Antibody Fv design against an FtsK gamma domain-containing protein

The target is an FtsK gamma domain-containing protein from the Parcubacteria group, possibly a single domain of it.

Target sequence (residues carry no prefix): MDDISQILKKAQPKKETNKKIHSELHYWTDIISSAFGEKKKFGMYLGIIKRIGITRARQIFAEIQDSGCESPGKLFVWKSKQTNFKAK

Starting Fv (H: marks the heavy chain and L: the light, each numbered sequentially): VH: EVQLVESGGGLIQPGGSLRLSCAASGLTVSKRAMHWVRQAPGKGLEWVSVLTRNGNTNYADSVKGRFTISRNNSKNTLYLQMNSLRAEDTAIYYCARQSFPYFDSWGQGTLVTVSS VL: DIQMTQSPSSVSASVGDRVTITCRASQGIGESLAWYQQKPGKAPQLLIYAADELHSGVPPRFSGSGSGTDFTLTITSLQPEDFASYYCQQTLLLLRTTFGGGTKVEIK

The predicted pose of the binder on its target:
Amino acid sequence: MDDISQILKKAQPKKETNKKIHSELHYWTDIISSAFGEKKKFGMYLGIIKRIGITRARQIFAEIQDSGCESPGKLFVWKSKQTNFKAK
Amino acid sequence: EVQLVESGGGLIQPGGSLRLSCAASGLTVSKRAMHWVRQAPGKGLEWVSVLTRNGNTNYADSVKGRFTISRNNSKNTLYLQMNSLRAEDTAIYYCARQSFPYFDSWGQGTLVTVSS
Amino acid sequence: DIQMTQSPSSVSASVGDRVTITCRASQGIGESLAWYQQKPGKAPQLLIYAADELHSGVPPRFSGSGSGTDFTLTITSLQPEDFASYYCQQTLLLLRTTFGGGTKVEIK
């Protein structure tokens, strides 16, 4: 019983899971870099999103878009760095 | 030039209601996150509420359930509906525009006094 | 909720003095801190953002430092126009932002 969740995770096709995750990284990198008018910086955004994870990147993106910030790309980079300084 | 002008403050008895207005010029209230911040006489700044571009809201625990932030886009005006007012709600109320990770424009405030 | 503790609550100083104000966050906020100046009867004005970046037009006698939980605002040579109240703000969670209790800088 305690190992069922581990067995199900291991039973997932490793290649398809990695391919799906990698595909989602490029998808969200394109979405975010395009929304900020910074498609030329795709590699920078890809590196950030890979580091902080898609879930956190989407949360930051939604917050910034909802704020109406004048410099959304700068704010995204700034906020991505701040998640590394939380106490705990 | 950006201007935010608050109005609607005054003297009210406990339990009463008031609606504050923040009229904006030089900016569009629906395109930015907008905040209310209050300051009790002789005290510090206290964040009260936010209304985001997409209409999401949040409130300080001290006002949650009693205050409602809203806007009228055609009038370019932000509002704070304050119900069940208490003496501790006595303060100057400012509206503020969020920019980068700070507030870059503030109104001059409107005074709300809640007393018997 | 991130609580901001500011000290001292007031300081008496003379023109030319060095004044130091501190701000402590209840949890790590990185460099997500702003400082505001408020003169009597006026709205607050931004001085510093991102812990140490001076806002446009702010004199260089103002400086900010710190990261994580402990932050400092320094005025290196107090001028007559600097007698005001000062507030820190955590800007990590802007949809639940919080201010320090303030520091009043008074003429001695």

All structures and outcomes here were predicted by computer, and none has been tested experimentally.

1. The first mutant changed P to V at position H:101, in CDR-H3, where the proline packed against the target's helical residues L75 and W78. Computed binding went up relative to the starting design, and this mutant became the incumbent, the best design so far. The valine only grazed those residues, so the contacts did not explain the gain. Removing the proline ring may have let the loop settle more comfortably.

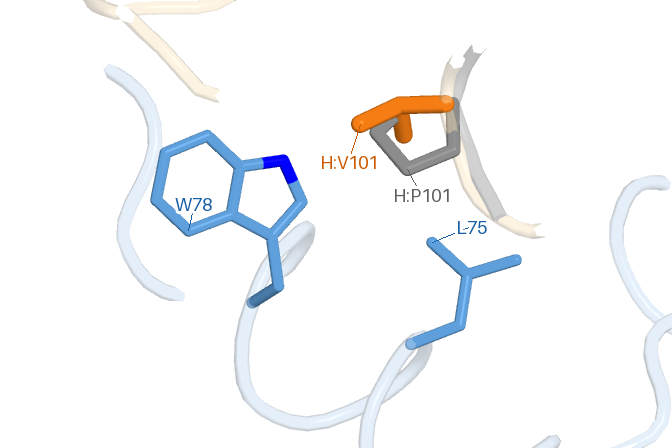
P to V at H:101 beside L75 and W78, with the old side chain in gray, the new one in orange and target residues in blue. In every panel, a dashed line is a polar contact in that particular model; a bond that most other predictions lack is treated as absent in the text.

2. Next came Q to R at position L:27, in CDR-L1, where the glutamine brushed K86. The mutant scored level with the incumbent and was not kept. The arginine found no stable partner, and although H:V101 now packed on W78, this brought no predicted benefit. L:27 probably lay too far out to matter much.

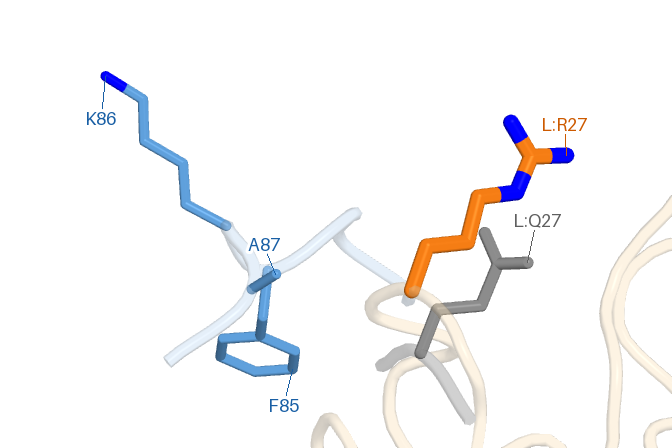
Q to R at L:27, with target residues F85, K86 and A87.

3. Two CDR-H3 substitutions came together: F to Q at position H:100 and V to W at position H:101. The phenylalanine lay against K74, L75 and W78, while the valine lightly touched the last two. The predicted loss was large, and the complex could not be modelled reliably. Glutamine may have been too polar for this greasy patch, or tryptophan too bulky, but the pair could not separate those explanations.

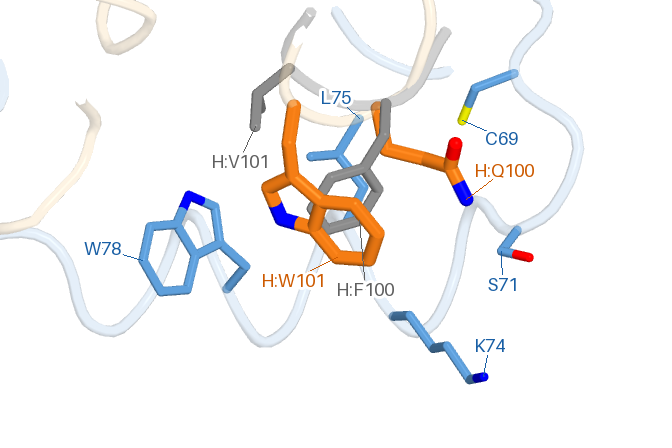
F to Q at H:100 and V to W at H:101, with C69, S71, K74, L75 and W78.

4. R to F at position H:32 replaced a CDR-H1 arginine that lay along a target loop, packing on G68 and E70, hydrogen bonding to the G68 backbone and forming a salt bridge with E70. Computed binding fell sharply, and no trustworthy pose emerged. Phenylalanine has neither a charge nor a side-chain hydrogen bond donor, so the loss of those polar links was the likely cause.

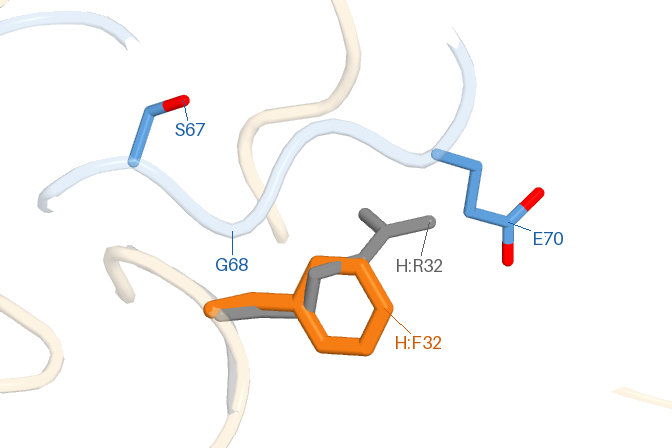
R to F at H:32, with the mutant laid onto the earlier design's pose near S67, G68 and E70.

5. This mutant combined Q to K at position L:27 with A to W at position L:50. The glutamine barely reached K86, whereas the alanine, in CDR-L2, packed on W78. It scored far below the incumbent, with no dependable placement on the target. Since L:27 had tolerated a positive charge, crowding by the new tryptophan was the stronger suspicion, although that substitution was not tested alone.

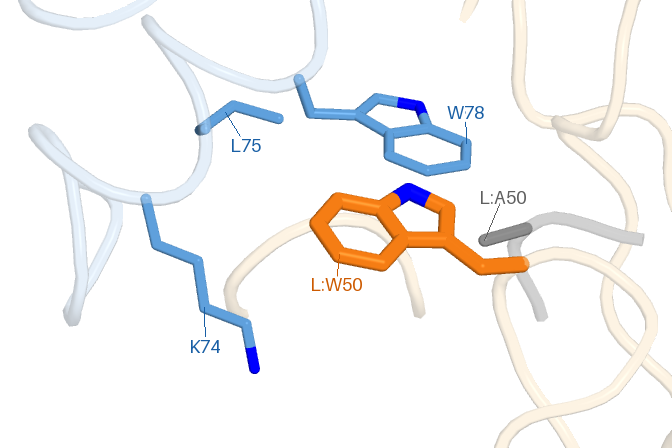
A to W at L:50, with target residues K74, L75 and W78.

6. S to A at position L:32 removed a hydroxyl from a CDR-L1 residue that only skimmed W78 and Q82 in the incumbent. The substitution was expected to enhance affinity and was carried forward. The alanine packed on W78, as did H:V101, while L:E31 stopped doing so. A methyl group probably suited the tryptophan ring better than a hydroxyl, which is costly to bury without a good hydrogen bond partner.

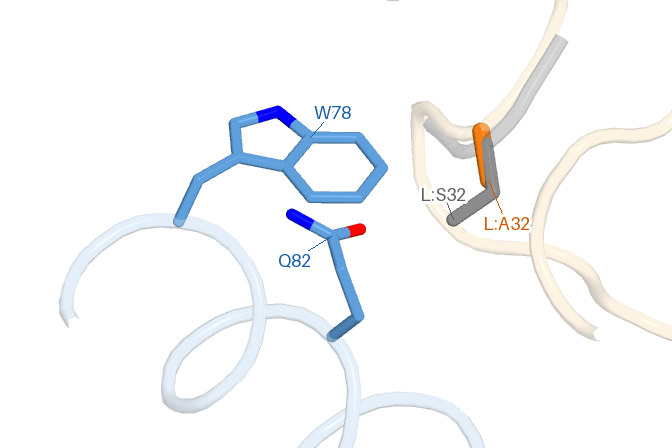
S to A at L:32, with target residues W78 and Q82.

7. N to H at position H:54 was paired with A to V at position L:50. The asparagine, in CDR-H2, packed on D66 and hydrogen bonded to it through both backbone and side chain; the alanine rested on W78. Computed binding went down steeply. Yet the histidine kept those interactions and added packing on Q65, and the valine still met W78, so the contacts offered no explanation. Both mutants that enlarged L:50 had large predicted losses, suggesting limited room, but each carried a second substitution.

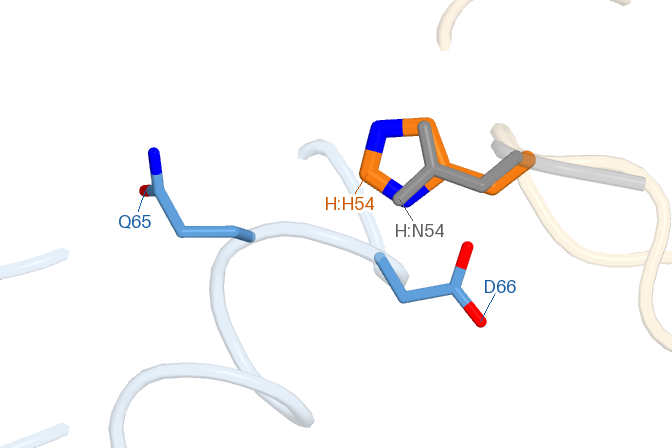
N to H at H:54, with target residues Q65 and D66.

8. In CDR-H2, T to R at position H:52 replaced a threonine that packed on D66 and hydrogen bonded to it. The result was a large predicted loss, with no reliable binding geometry. Arginine can pair well with aspartate, but only if it has room to do so. This site probably required a compact polar side chain.

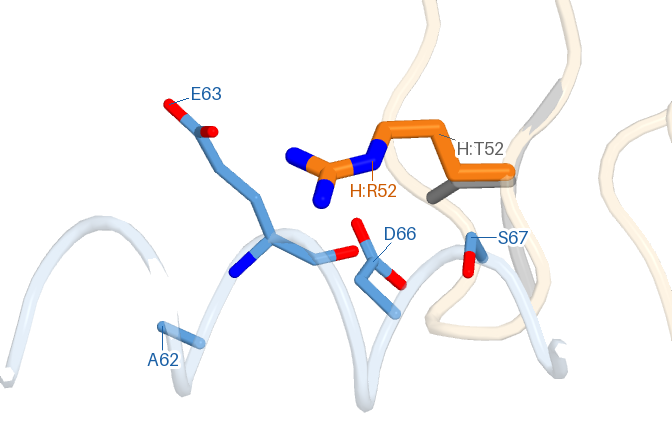
T to R at H:52, with the mutant laid onto the earlier design's pose near A62, E63, D66 and S67.

9. F to M at position H:100 exchanged the ring lying against K74, L75 and W78 for a flexible hydrophobic chain. The mutant scored below the incumbent. Methionine packed on C69, K74 and L75 but no longer on W78. Elsewhere, H:A33 gained packing on S67 and H:R32 lost its packing on E70. Hydrophobicity alone seemed insufficient, and the shape of the phenyl ring probably mattered.

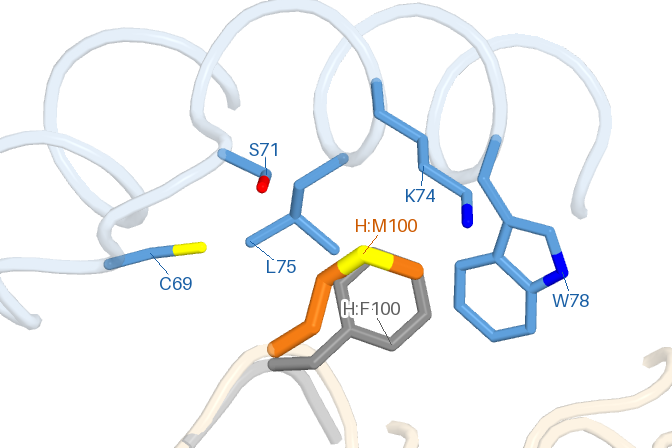
F to M at H:100, with C69, S71, K74, L75 and W78.

10. The next substitutions were N to F at position H:56 and G to S at position L:30. The asparagine hydrogen bonded to D66, and the glycine made glancing contact with Q82. Together they were expected to reduce affinity. The phenylalanine hardly touched D66, while the serine packed on Q82 and hydrogen bonded to the T83 backbone; L:Q27 and L:L93 also came to rest on F85. Losing the D66 bond may have outweighed these additions, or the serine may itself have strained CDR-L1.

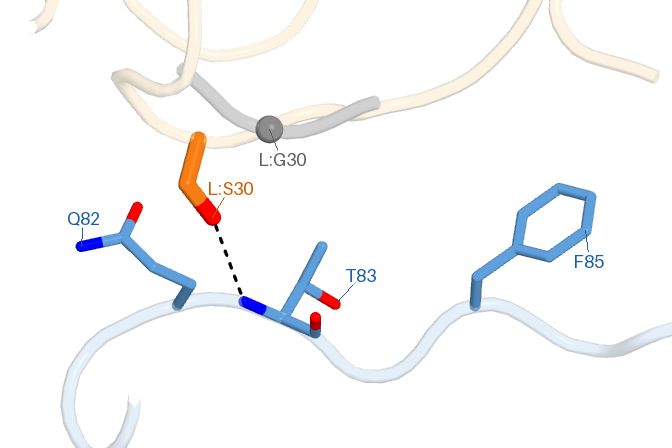
G to S at L:30, with target residues Q82, T83 and F85.

11. F to Y at position H:100 added a hydroxyl to the ring that packed on K74, L75 and W78. Computed binding went down. Tyrosine kept the same packing partners, so the contacts did not account for the drop. Its hydroxyl may have been poorly accommodated. Together with the glutamine and methionine mutants, this suggested a preference for a wholly nonpolar ring.

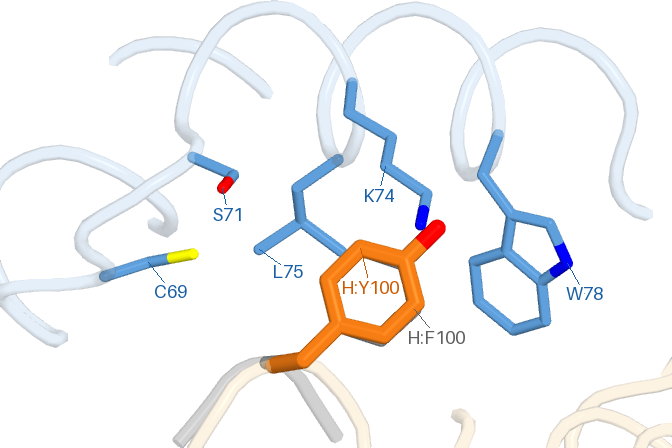
F to Y at H:100, with C69, S71, K74, L75 and W78.

12. N to R at position H:54 accompanied L to N at position L:93. The asparagine packed on and hydrogen bonded to D66, while the leucine, in CDR-L3, just brushed K86. This mutant scored above the incumbent, and both substitutions were kept. The arginine formed a salt bridge with D66, packed on Q65 and D66, and hydrogen bonded to the A62 backbone. L:N93 had no lasting target contact, and H:A33 gained packing on S67. Arginine's reach and charge offered a plausible reason, but neither substitution could be credited separately.

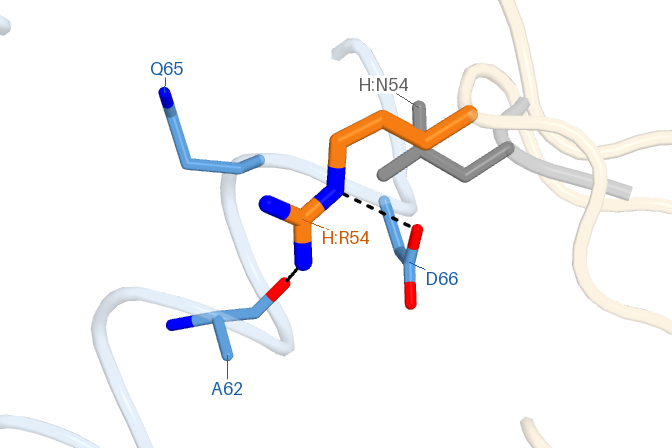
N to R at H:54, with target residues A62, Q65 and D66.

13. T to H at position H:52 put an imidazole in place of the threonine that packed on and hydrogen bonded to D66. A predicted loss followed. Histidine still packed on D66 but made no hydrogen bond, and H:R54 lost its own packing there. As with arginine, a larger side chain apparently could not reproduce the threonine's fit.

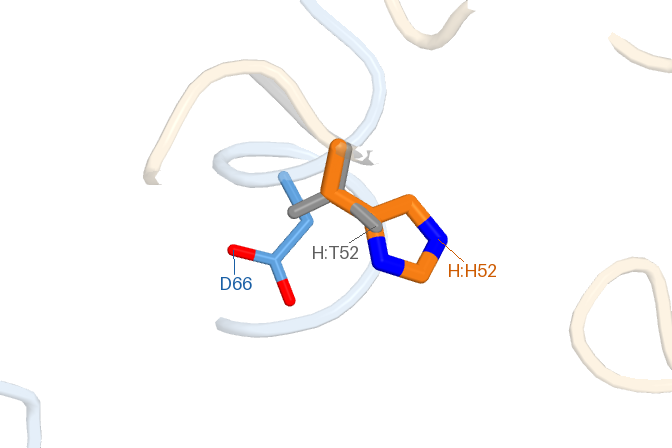
T to H at H:52 beside D66, with the old binder laid onto the new pose.

14. Two CDR-L1 glycines changed: G to F at position L:28 and G to E at position L:30. The first had no stable target contact, and the second grazed Q82 and F85. The mutant scored far below the incumbent. The phenylalanine found no partner, while the glutamate packed on Q82 and T83 and hydrogen bonded to the T83 backbone and side chain. Across the interface, H:R54 gained a backbone hydrogen bond to D66 but lost its salt bridge, its A62 bond and its Q65 packing. Replacing the glycines may have shifted the whole Fv at the heavy chain's expense.

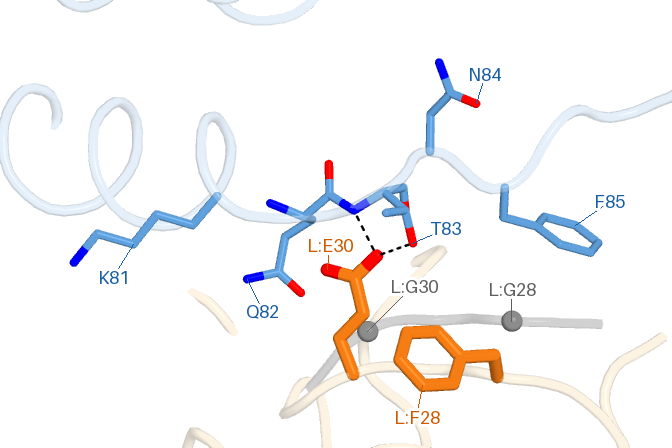
G to E at L:30 and G to F at L:28, with K81, Q82, T83, N84 and F85.

15. V to I at position H:101 added one carbon to the valine packed on W78. It was expected to reduce affinity. Isoleucine still met W78, but H:R54 traded its D66 salt bridge and A62 bond for a backbone hydrogen bond to D66. The extra bulk may have nudged the pose, consistent with the predicted loss when tryptophan occupied this position.

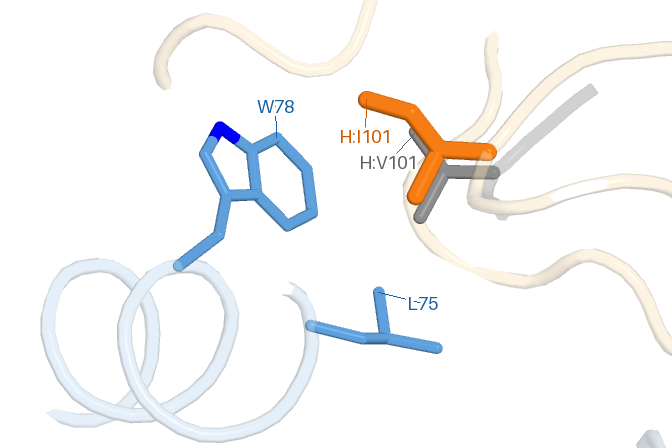
V to I at H:101, with target residues L75 and W78.

16. E to P at position L:31 altered a residue whose backbone hydrogen bonded to Q82. Computed binding dropped heavily, and the pose became uncertain. Proline lacks a backbone NH and restricts loop geometry, so it could have broken that bond, distorted CDR-L1, or both.

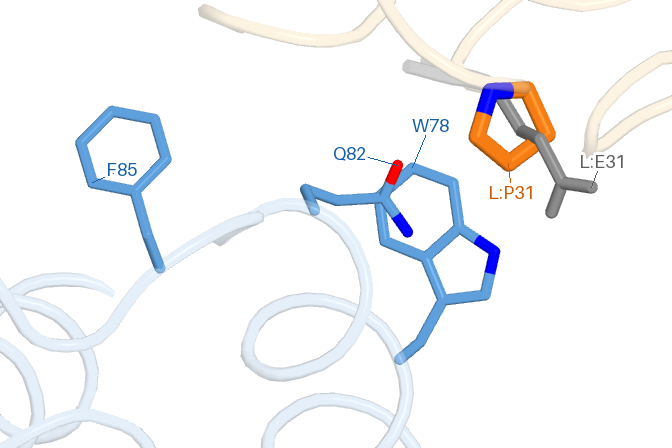
E to P at L:31, with target residues W78, Q82 and F85.

17. T to V at position H:52 was combined with L to D at position L:92. The threonine packed on and hydrogen bonded to D66, and the leucine lightly touched K79 and Q82. The pair gave a predicted loss. The aspartate packed on K86 and formed a salt bridge with it, but the valine kept only the packing on D66. H:N56 also lost its D66 bond, H:R54 its D66 packing and L:A32 its W78 packing. Since valine resembles threonine in size, the missing hydroxyl was a likely contributor, though the aspartate could have shared the blame.

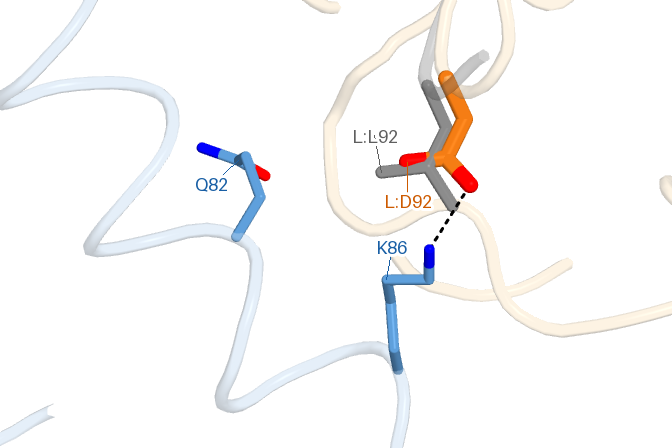
L to D at L:92, with target residues Q82 and K86.

18. L to Y at position L:95 replaced a CDR-L3 leucine that had no persistent contact with the target. Computed binding went up, and the mutant became the incumbent. Tyrosine packed on E63 and D66 and hydrogen bonded to the backbones of E63 and S67. Its long, hydroxyl-tipped ring probably bridged a gap that leucine could not, bringing the light chain onto the helix already held by CDR-H2.

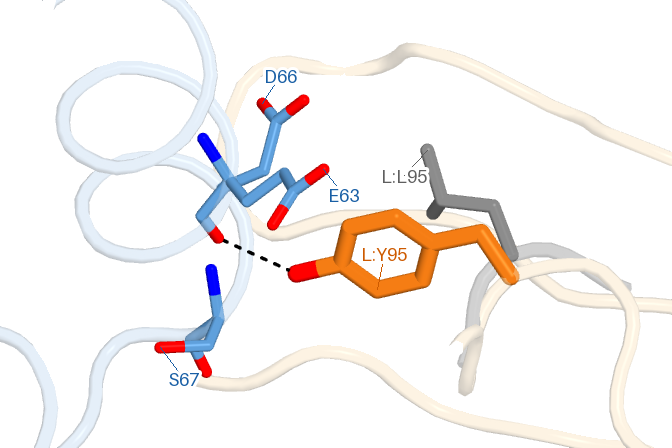
L to Y at L:95, with target residues E63, D66 and S67.

Mutant 18 was the best design overall, carrying H:V101, H:R54, L:A32, L:N93 and L:Y95. Its computed binding was far above that of the starting design, and its interface was predicted with confidence.

Final Fv: VH: EVQLVESGGGLIQPGGSLRLSCAASGLTVSKRAMHWVRQAPGKGLEWVSVLTRRGNTNYADSVKGRFTISRNNSKNTLYLQMNSLRAEDTAIYYCARQSFVYFDSWGQGTLVTVSS VL: DIQMTQSPSSVSASVGDRVTITCRASQGIGEALAWYQQKPGKAPQLLIYAADELHSGVPPRFSGSGSGTDFTLTITSLQPEDFASYYCQQTLNLYRTTFGGGTKVEIK

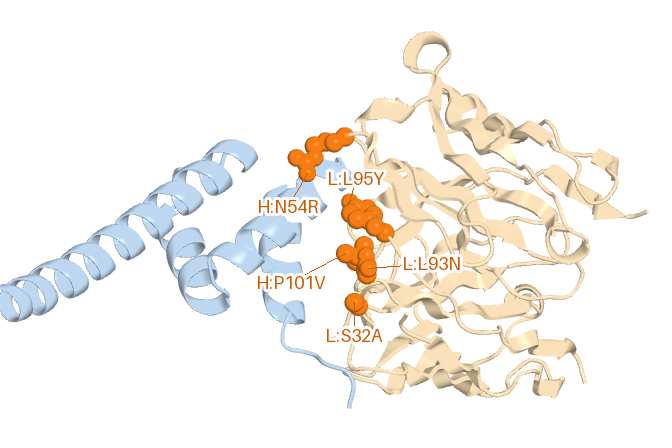
The final complex, with the target in pale blue, the binder in pale orange and side chains that differ from the start as orange spheres.

The predictions favored a binder that held two chemically different patches. The polar one, from A62 to E70, centered on D66. It was best served by a small hydroxyl-bearing threonine at H:52, asparagine at H:56 and tyrosine at L:95, with arginine at H:54 supported only as part of a pair. H:R32 supplied the positive charge for E70, while the backbones of H:A33 and H:R53 bonded to those of S67 and D66.

The hydrophobic patch around L75 and W78 favored phenylalanine at H:100, surrounded by small nonpolar residues: valine at H:101 and alanine at L:32 and, less certainly, L:50. Next to it, the L:31 backbone bonded to Q82.

The predictions argued against added bulk at H:52, H:101 and probably L:50, against removing polar partners of D66 or E70, and against proline at L:31 or replacing the CDR-L1 glycines. Mutants that gained contacts toward T83, F85 or K86 all scored lower while also losing interactions with D66. New contacts were best sought where they left that central network intact.